# Mutating a minibinder against the Sporosarcina MEDS domain

The binder covers a surface of the target where a short strand and neighboring helices present a mix of hydrophobic, polar and charged side chains. The target is the MEDS domain (MEthanogen/methylotroph, DcmR Sensory domain) from Sporosarcina, and the binder is a helical miniprotein of 67 residues.

Target sequence: MKISLEQLISEKRDLHILYLYMDDEEYKRQILTFIEEGIAAGEQVIVIENDKFTVELLKVLNSHLSSIELGAVHFVNSLYFYSSTGSYNPSAIFKYYQETIQPYVDKDILFRSWAHVEWPSANEPHHLVRDCEMAGDSLIKEHAFPQVCAYAKNRTPANLTKLLLETHSYILREDELSLCHRKSPM

Starting binder: QKMSSSEQERERKRERRERLQRIYQQLLRALALAEMEDEEGSTEELEQLIEMLEKMIEIVAKLIKRL

The two are predicted to dock like this:
């Protein structure tokens, strides 16, 4: 059965969504929709993104959102998020993620989160990525918020894709959302 | 609620990080607007503005990193 991301979010909040994007323009369209729908739903939107893409997104958002509406969007620099200690470190990333969401959790404010997962080298230690995603999954279950984790398809080999499917409940491909057949969460 | 001295310090740093993140976001928004203006017709002044905004963003990012 085909279901839209926004319909799913309206029905269920504890969502860990894998997004494997094919090209930058499709990526920008999807993230812009996520942001704008979050604002329209009265939610705060956390966006972990690189500076170049953030500027490109803001060029579009500035064209039709007010300063007040944009105040609901919170950009976090992905370089500092993923390498705050100088390397990809799951414990440091988890702590930063927890600190990032804590103000909204503490005040019982509805929010959604989008993370563009990137790394500087051609090779990423796949088990460290899995560990980070598993830790994030526990926060999502604990605090019940939608999280999209976006990966470039051309930088995500088949063995990493298999690990990502094990840590996410849904996958977004080409505007279609489908349930991941991941192993039972534990 | 009573917080330890180390918890008070972490809370203060988190709040400062949030304020600096807001400055960072406003600078990125300004940079996006300046680049849109430059695309419609570049001038020396717009190029200088873009360069200055990029430097300010770098400075704020470093301040956040130090927290």
């Amino acid at each position: 059965m085909k279901i839209s991301l926004e319909q799913l979010i309206s029905e269920k909040r504890d969502l860990h969504i894998l997004y494997l994007y094919m090209d930058d323009e499709e990526y920008k369209r999807q993230i812009l929709t996520f942001i704008e729908e979050g604002i329209a739903a009265g939610e705060q939107v956390i966006v972990i993104e690189n500076d170049k893409f953030t500027v490109e997104l803001l060029k579009v958002l500035n064209s039709h959102l007010s300063s007040i509406e944009l105040g609901a969007v919170h950009f976090v620099n992905s370089l500092y998020f993923y390498s705050s200690t100088g390397s990809y470190n799951p414990s440091a990333i988890f702590k930063y993620y927890q600190e990032t969401i804590q103000p909204y959790v503490d005040k019982d404010i509805l929010f959604r989160s989008w993370a563009h997962v990137e790394w500087p080298s051609a090779n990423e230690p796949h088990h460290l990525v899995r560990d980070c995603e598993m830790a994030g999954d526990s926060l999502i279950k604990e605090h019940a918020f939608p999280q999209v984790c976006a990966y470039a398809k051309n930088r995500t080999p088949a063995n990493l894709t298999k690990l990502l499917l094990e840590t996410h409940s849904y996958i977004l491909r080409e505007d279609e959302l489908s349930l991941c057949h991941r192993k039972s969460p534990m | 609620q009573k917080m330890s001295s180390s918890e008070q310090e972490r809370e203060r740093k988190r709040e400062r990080r949030e304020r600096l993140q807001r400055i960072y976001q406003q600078l990125l928004r300004a940079l996006a607007l300046a680049e849109m203006e430059d695309e419609e017709g570049s001038t020396e002044e717009l190029e200088q503005l873009i360069e200055m905004l990029e430097k300010m963003i770098e400075i704020v990012a470093k301040l956040i990193k130090r927290l």

All structures and binding effects here come from computation, not measurement. Each variant is built on the template, the best design so far, and compared with it.

## Y24F and L31Y

Carrying Y24F and L31Y, the binder is predicted to bind far worse than the template. In the binder's first helix, Y24 hydrogen-bonds to target D51 and rests against N77, while L31 meets target V55. The variant cannot be placed reliably, so the missing hydroxyl and the added bulk are both only possible causes. Neither mutation is kept.

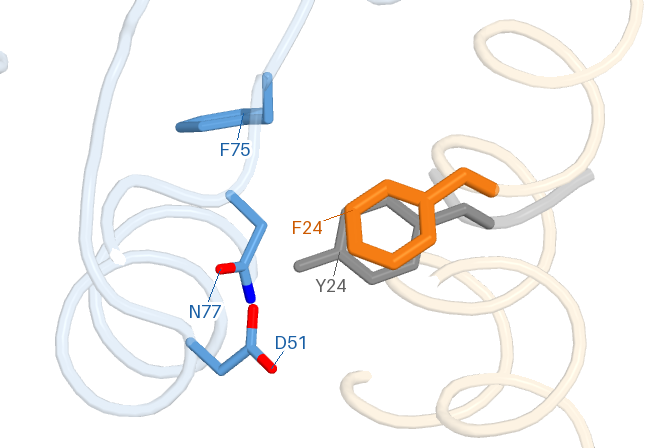
Y24F near target D51, F75 and N77, with the old side chain gray, the new one orange and target residues blue. Throughout, dashed lines are the polar contacts of just the one model drawn; the text follows the consensus of the predictions, so the two can differ.

## R29Y and K65F

R29Y with K65F has essentially no predicted effect on binding. Like the arginine, Y29 contacts target N62 and L70, though the hydrogen bond to S67 is lost. On the second helix, F65 keeps the lysine's contact with target Y80 and adds S84. The template stays.

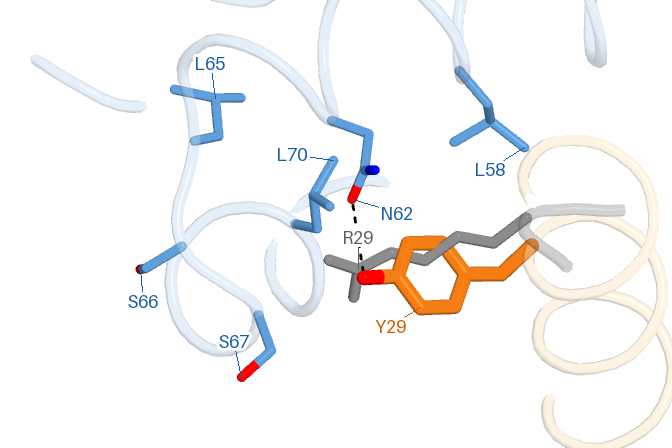
R29Y beside target N62, S67 and L70.

## M36E and K65W

With M36E and K65W, the binder is expected to bind about as strongly as the template. E36 lies against target K59 as the methionine does, forming no salt bridge. W65 extends from target Y80 to S84, but the extra contact brings no evident net gain. Both are dropped.

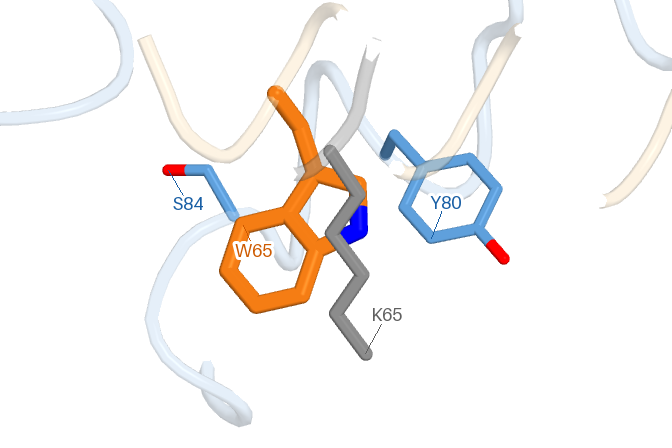
K65W beside target Y80 and S84.

## A32G and E39H

A32G with E39H is a heavy loser for predicted binding. In the template, A32 sits against target L58 and E39 forms a salt bridge with target K59. No dependable complex emerges for the variant. Glycine may loosen the helix, and histidine lacks the negative charge that complements lysine. The template stands.

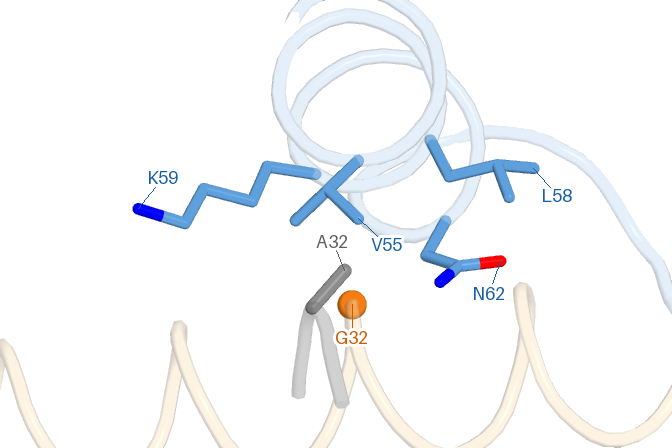
A32G among target V55, L58, K59 and N62.

## E18Q and E39F

Carrying E18Q and E39F, the binder is modelled to bind much like the template. Q18 only grazes target P103, where the glutamate rests, and F39 gives up the salt bridge to target K59 without finding a lasting partner. Both original contacts therefore seem dispensable. Neither mutation carries forward.

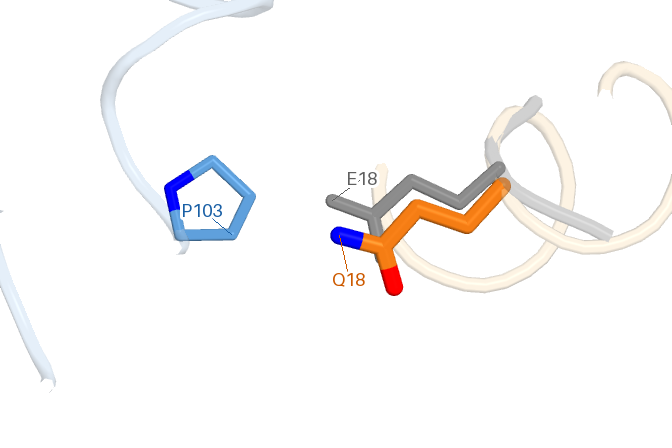
E18Q next to target P103.

## R29S and K65S

R29S with K65S is favorable for predicted binding. S29 loses the arginine's hydrogen bonds to target N62 and S67 and merely brushes L58 and N62. S65 stays against target Y80 and also meets Y96. Elsewhere, binder Q25 gains target H74 and binder E18 leaves target P103. Smaller side chains may let the helices settle differently, but neither mutation can be credited alone. This variant becomes the template.

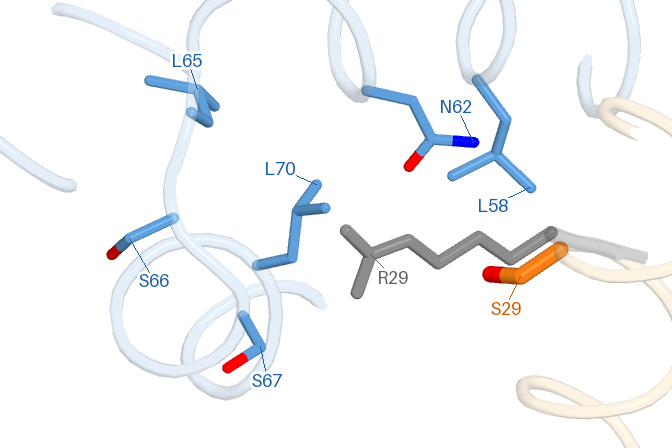
R29S near target L58, N62, S67 and L70.

## Q21M and S29R

With Q21M and S29R, the binder is computed to bind more strongly than the template. Position 21 trades a hydrogen bond to the backbone of target F75 for hydrophobic contact with V76, which suits methionine. The restored R29 lies along target L70 and hydrogen-bonds to its backbone. Binder R17 also gains a hydrogen bond to target T100, while binder Q25 loses one to target V73. Both mutations enter the template.

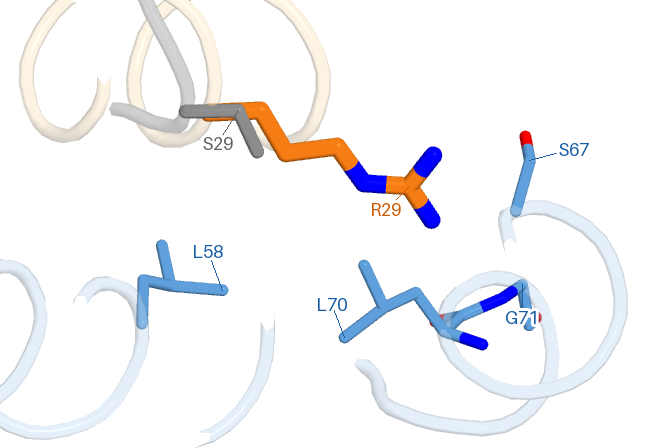
S29R near target L58, S67, L70 and G71.

## L28Y and E35V

L28Y with E35V loses by a wide margin in predicted binding. Y28 keeps the leucine's contact with target T54, reaches L58 and hydrogen-bonds to D51, while binder Y24 loses its own bond to that aspartate. V35 touches target V55 but gives up the salt bridge to K59. Competition for D51, the lost charge pair, or both may be responsible. The template is unchanged.

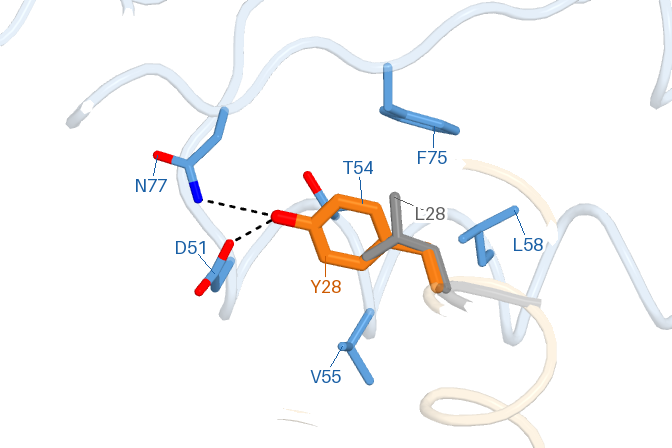
L28Y among target D51, T54, V55 and L58.

## R14Q and L31A

Carrying R14Q and L31A, the binder is predicted to bind better than the template. Position 14 exchanges a salt bridge with target D106 for a hydrogen bond to the backbone of E99. A31 only skims target V55, which binder E35 now contacts. Binder A32 gains target K59, and binder Y24 bonds to the backbone of target N77. Trimming the leucine may let the helix seat more snugly, though the two effects are not separated. Both are kept.

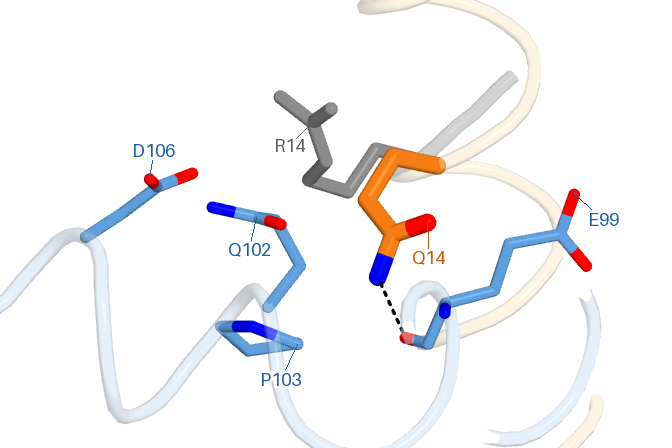
R14Q near target E99, Q102, P103 and D106.

## Q14R and A61K

Q14R with A61K is strongly unfavorable for computed binding. In the template, Q14 bonds to the backbone of target E99 and A61 fits against target N77 and Y80. The variant has no trustworthy bound arrangement. Since earlier templates accommodate R14, crowding by the long, charged lysine is the likelier cause. Both are discarded.

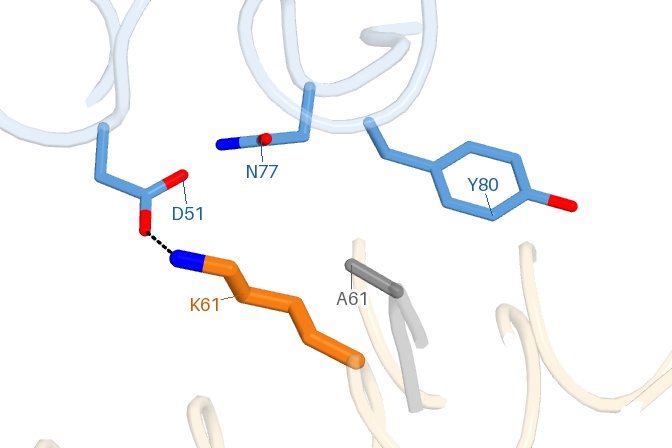
A61K near target D51, N77 and Y80.

## R17K and R29V

With R17K and R29V, the binder is expected to bind more weakly than the template. K17 forms a salt bridge with target E99 but lacks the arginine's hydrogen bond to T100. V29 retains target L58 and no longer reaches L70. Binder M21 and Y24 also lose target V76, suggesting that the disturbance spreads along the helix. The template keeps both arginines.

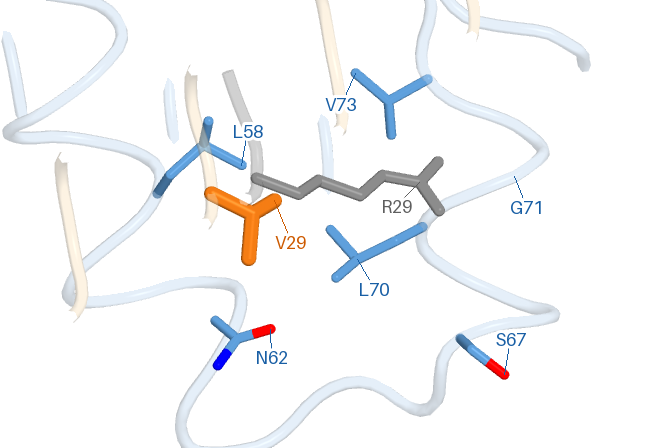
R29V near target L58, N62, L70 and V73.

## Y24V and A61Q

Y24V with A61Q counts as a large loss for modelled binding. Y24 hydrogen-bonds to target D51 and the N77 backbone while its ring covers F75 and V76, whereas valine holds no consistent contact. Q61 still meets target N77 and Y80, but binder M21 and I57 lose target V76 and D51, respectively. Removing the tyrosine plausibly does much of the damage. Neither mutation is adopted.

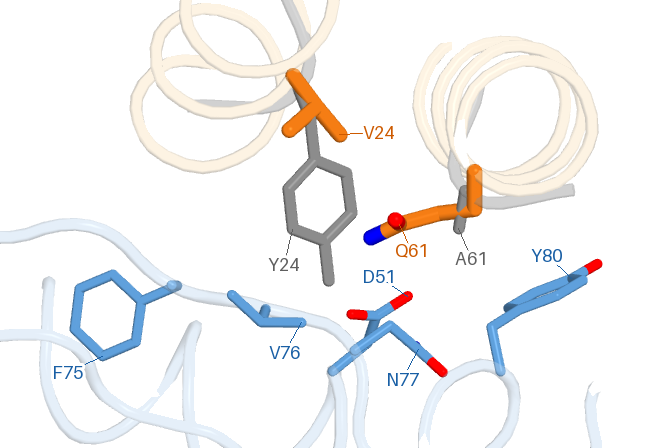
Y24V and A61Q with target D51, F75, V76, N77 and Y80.

## Q25H and S65F

Carrying Q25H and S65F, the binder is predicted to bind far worse than the template. H25 preserves the glutamine's contacts with target H74 and F75, including the backbone hydrogen bond. F65 keeps target Y80 and adds S84. Binder E58 loses its hydrogen bond to target Y80 but also escapes the like charge of D51. These contacts do not explain so large a drop. The template stays.

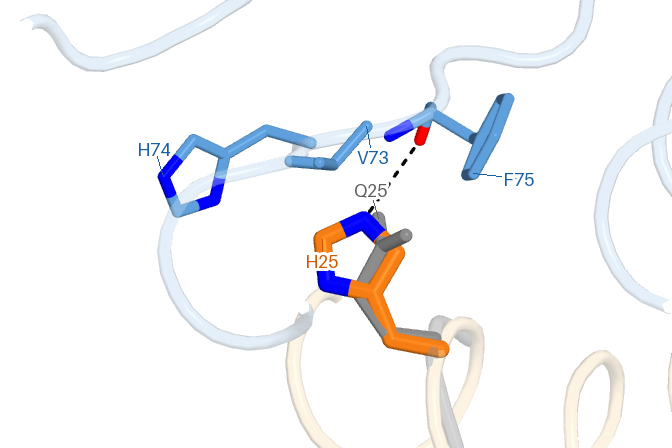
Q25H beside target V73, H74 and F75.

## Y24H and E35D

Y24H with E35D is highly unfavorable for predicted binding. H24 still hydrogen-bonds to target D51 and adds a bond to the F75 backbone, but lacks the tyrosine's broad packing. The shorter D35 touches target K59 without a salt bridge, loses V55 and approaches the negative E56. Lost packing and charge repulsion may both contribute. Neither mutation is retained.

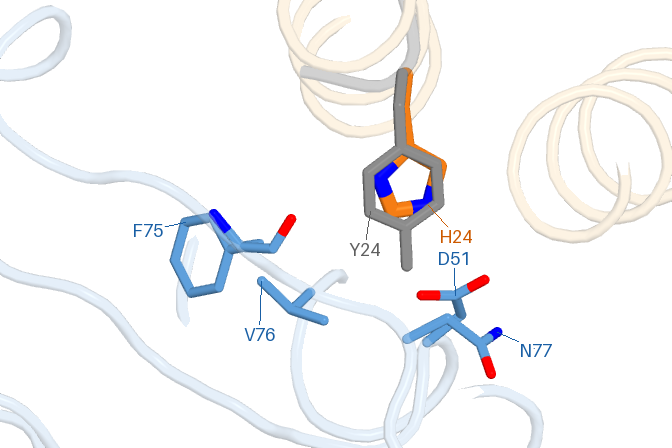
Y24H among target D51, F75, V76 and N77.

## R17N and Y24F

With R17N and Y24F, the binder is computed to bind far more weakly than the template. Its placement is too uncertain to read new contacts. Asparagine may be too short to reach target E99 and T100 as R17 does, and phenylalanine lacks the hydroxyl that suits Y24 to target D51. The template is unchanged.

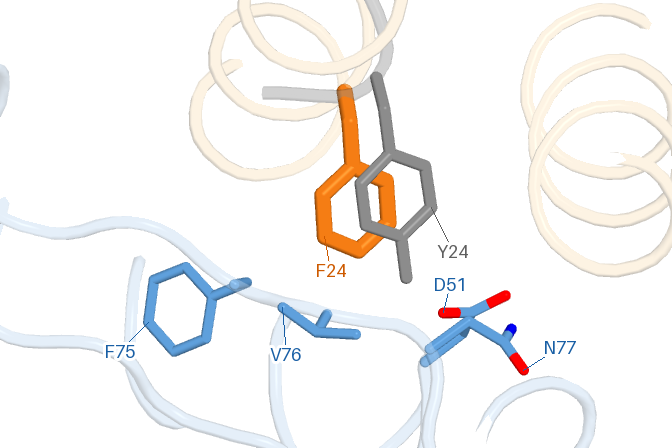
Y24F near target D51, F75, V76 and N77, with the variant laid onto the template's pose.

## The resulting design

The best design overall is the variant that introduces R14Q and L31A. It also carries Q21M and K65S, with position 29 back at arginine. Its interface is confidently modelled, and it is predicted to bind far better than the starting binder.

Final binder: QKMSSSEQERERKQERRERLMRIYQQLLRAAALAEMEDEEGSTEELEQLIEMLEKMIEIVAKLISRL

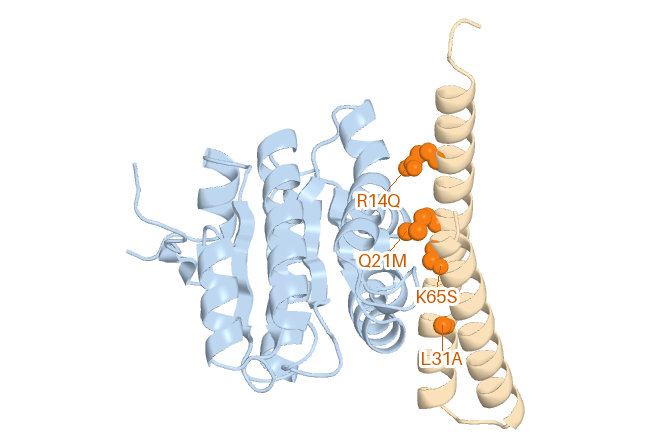
The whole final complex, with the target pale blue, the binder pale orange and side chains that differ from the start as orange spheres.

## What this target wants from a binder

The predictions favor a first helix centered on Y24, whose ring and hydroxyl together engage target D51 and the strand from F75 to N77. Every variant that replaces it fares far worse, although each carries a second mutation. Nearby, the favored design places hydrophobic M21 on target V76 and polar Q25 at the backbone of target F75.

Long side chains serve the flanks: binder R17 reaches target T100, and binder E35 pairs with target K59. Binder R29 reaches target L70, though variants with tyrosine or serine there also hold up. The predictions favor small residues at binder positions 31, 32, 61 and 65, along with glutamine at 14, while 18, 36 and 39 appear more forgiving.

As far as paired mutations can show, the changes to avoid are replacing the binder's Y24, shortening E35, putting glycine at 32, and adding bulk at 28, 31 or 61. Aromatic residues at 65 add contact, yet no variant carrying one improves predicted binding.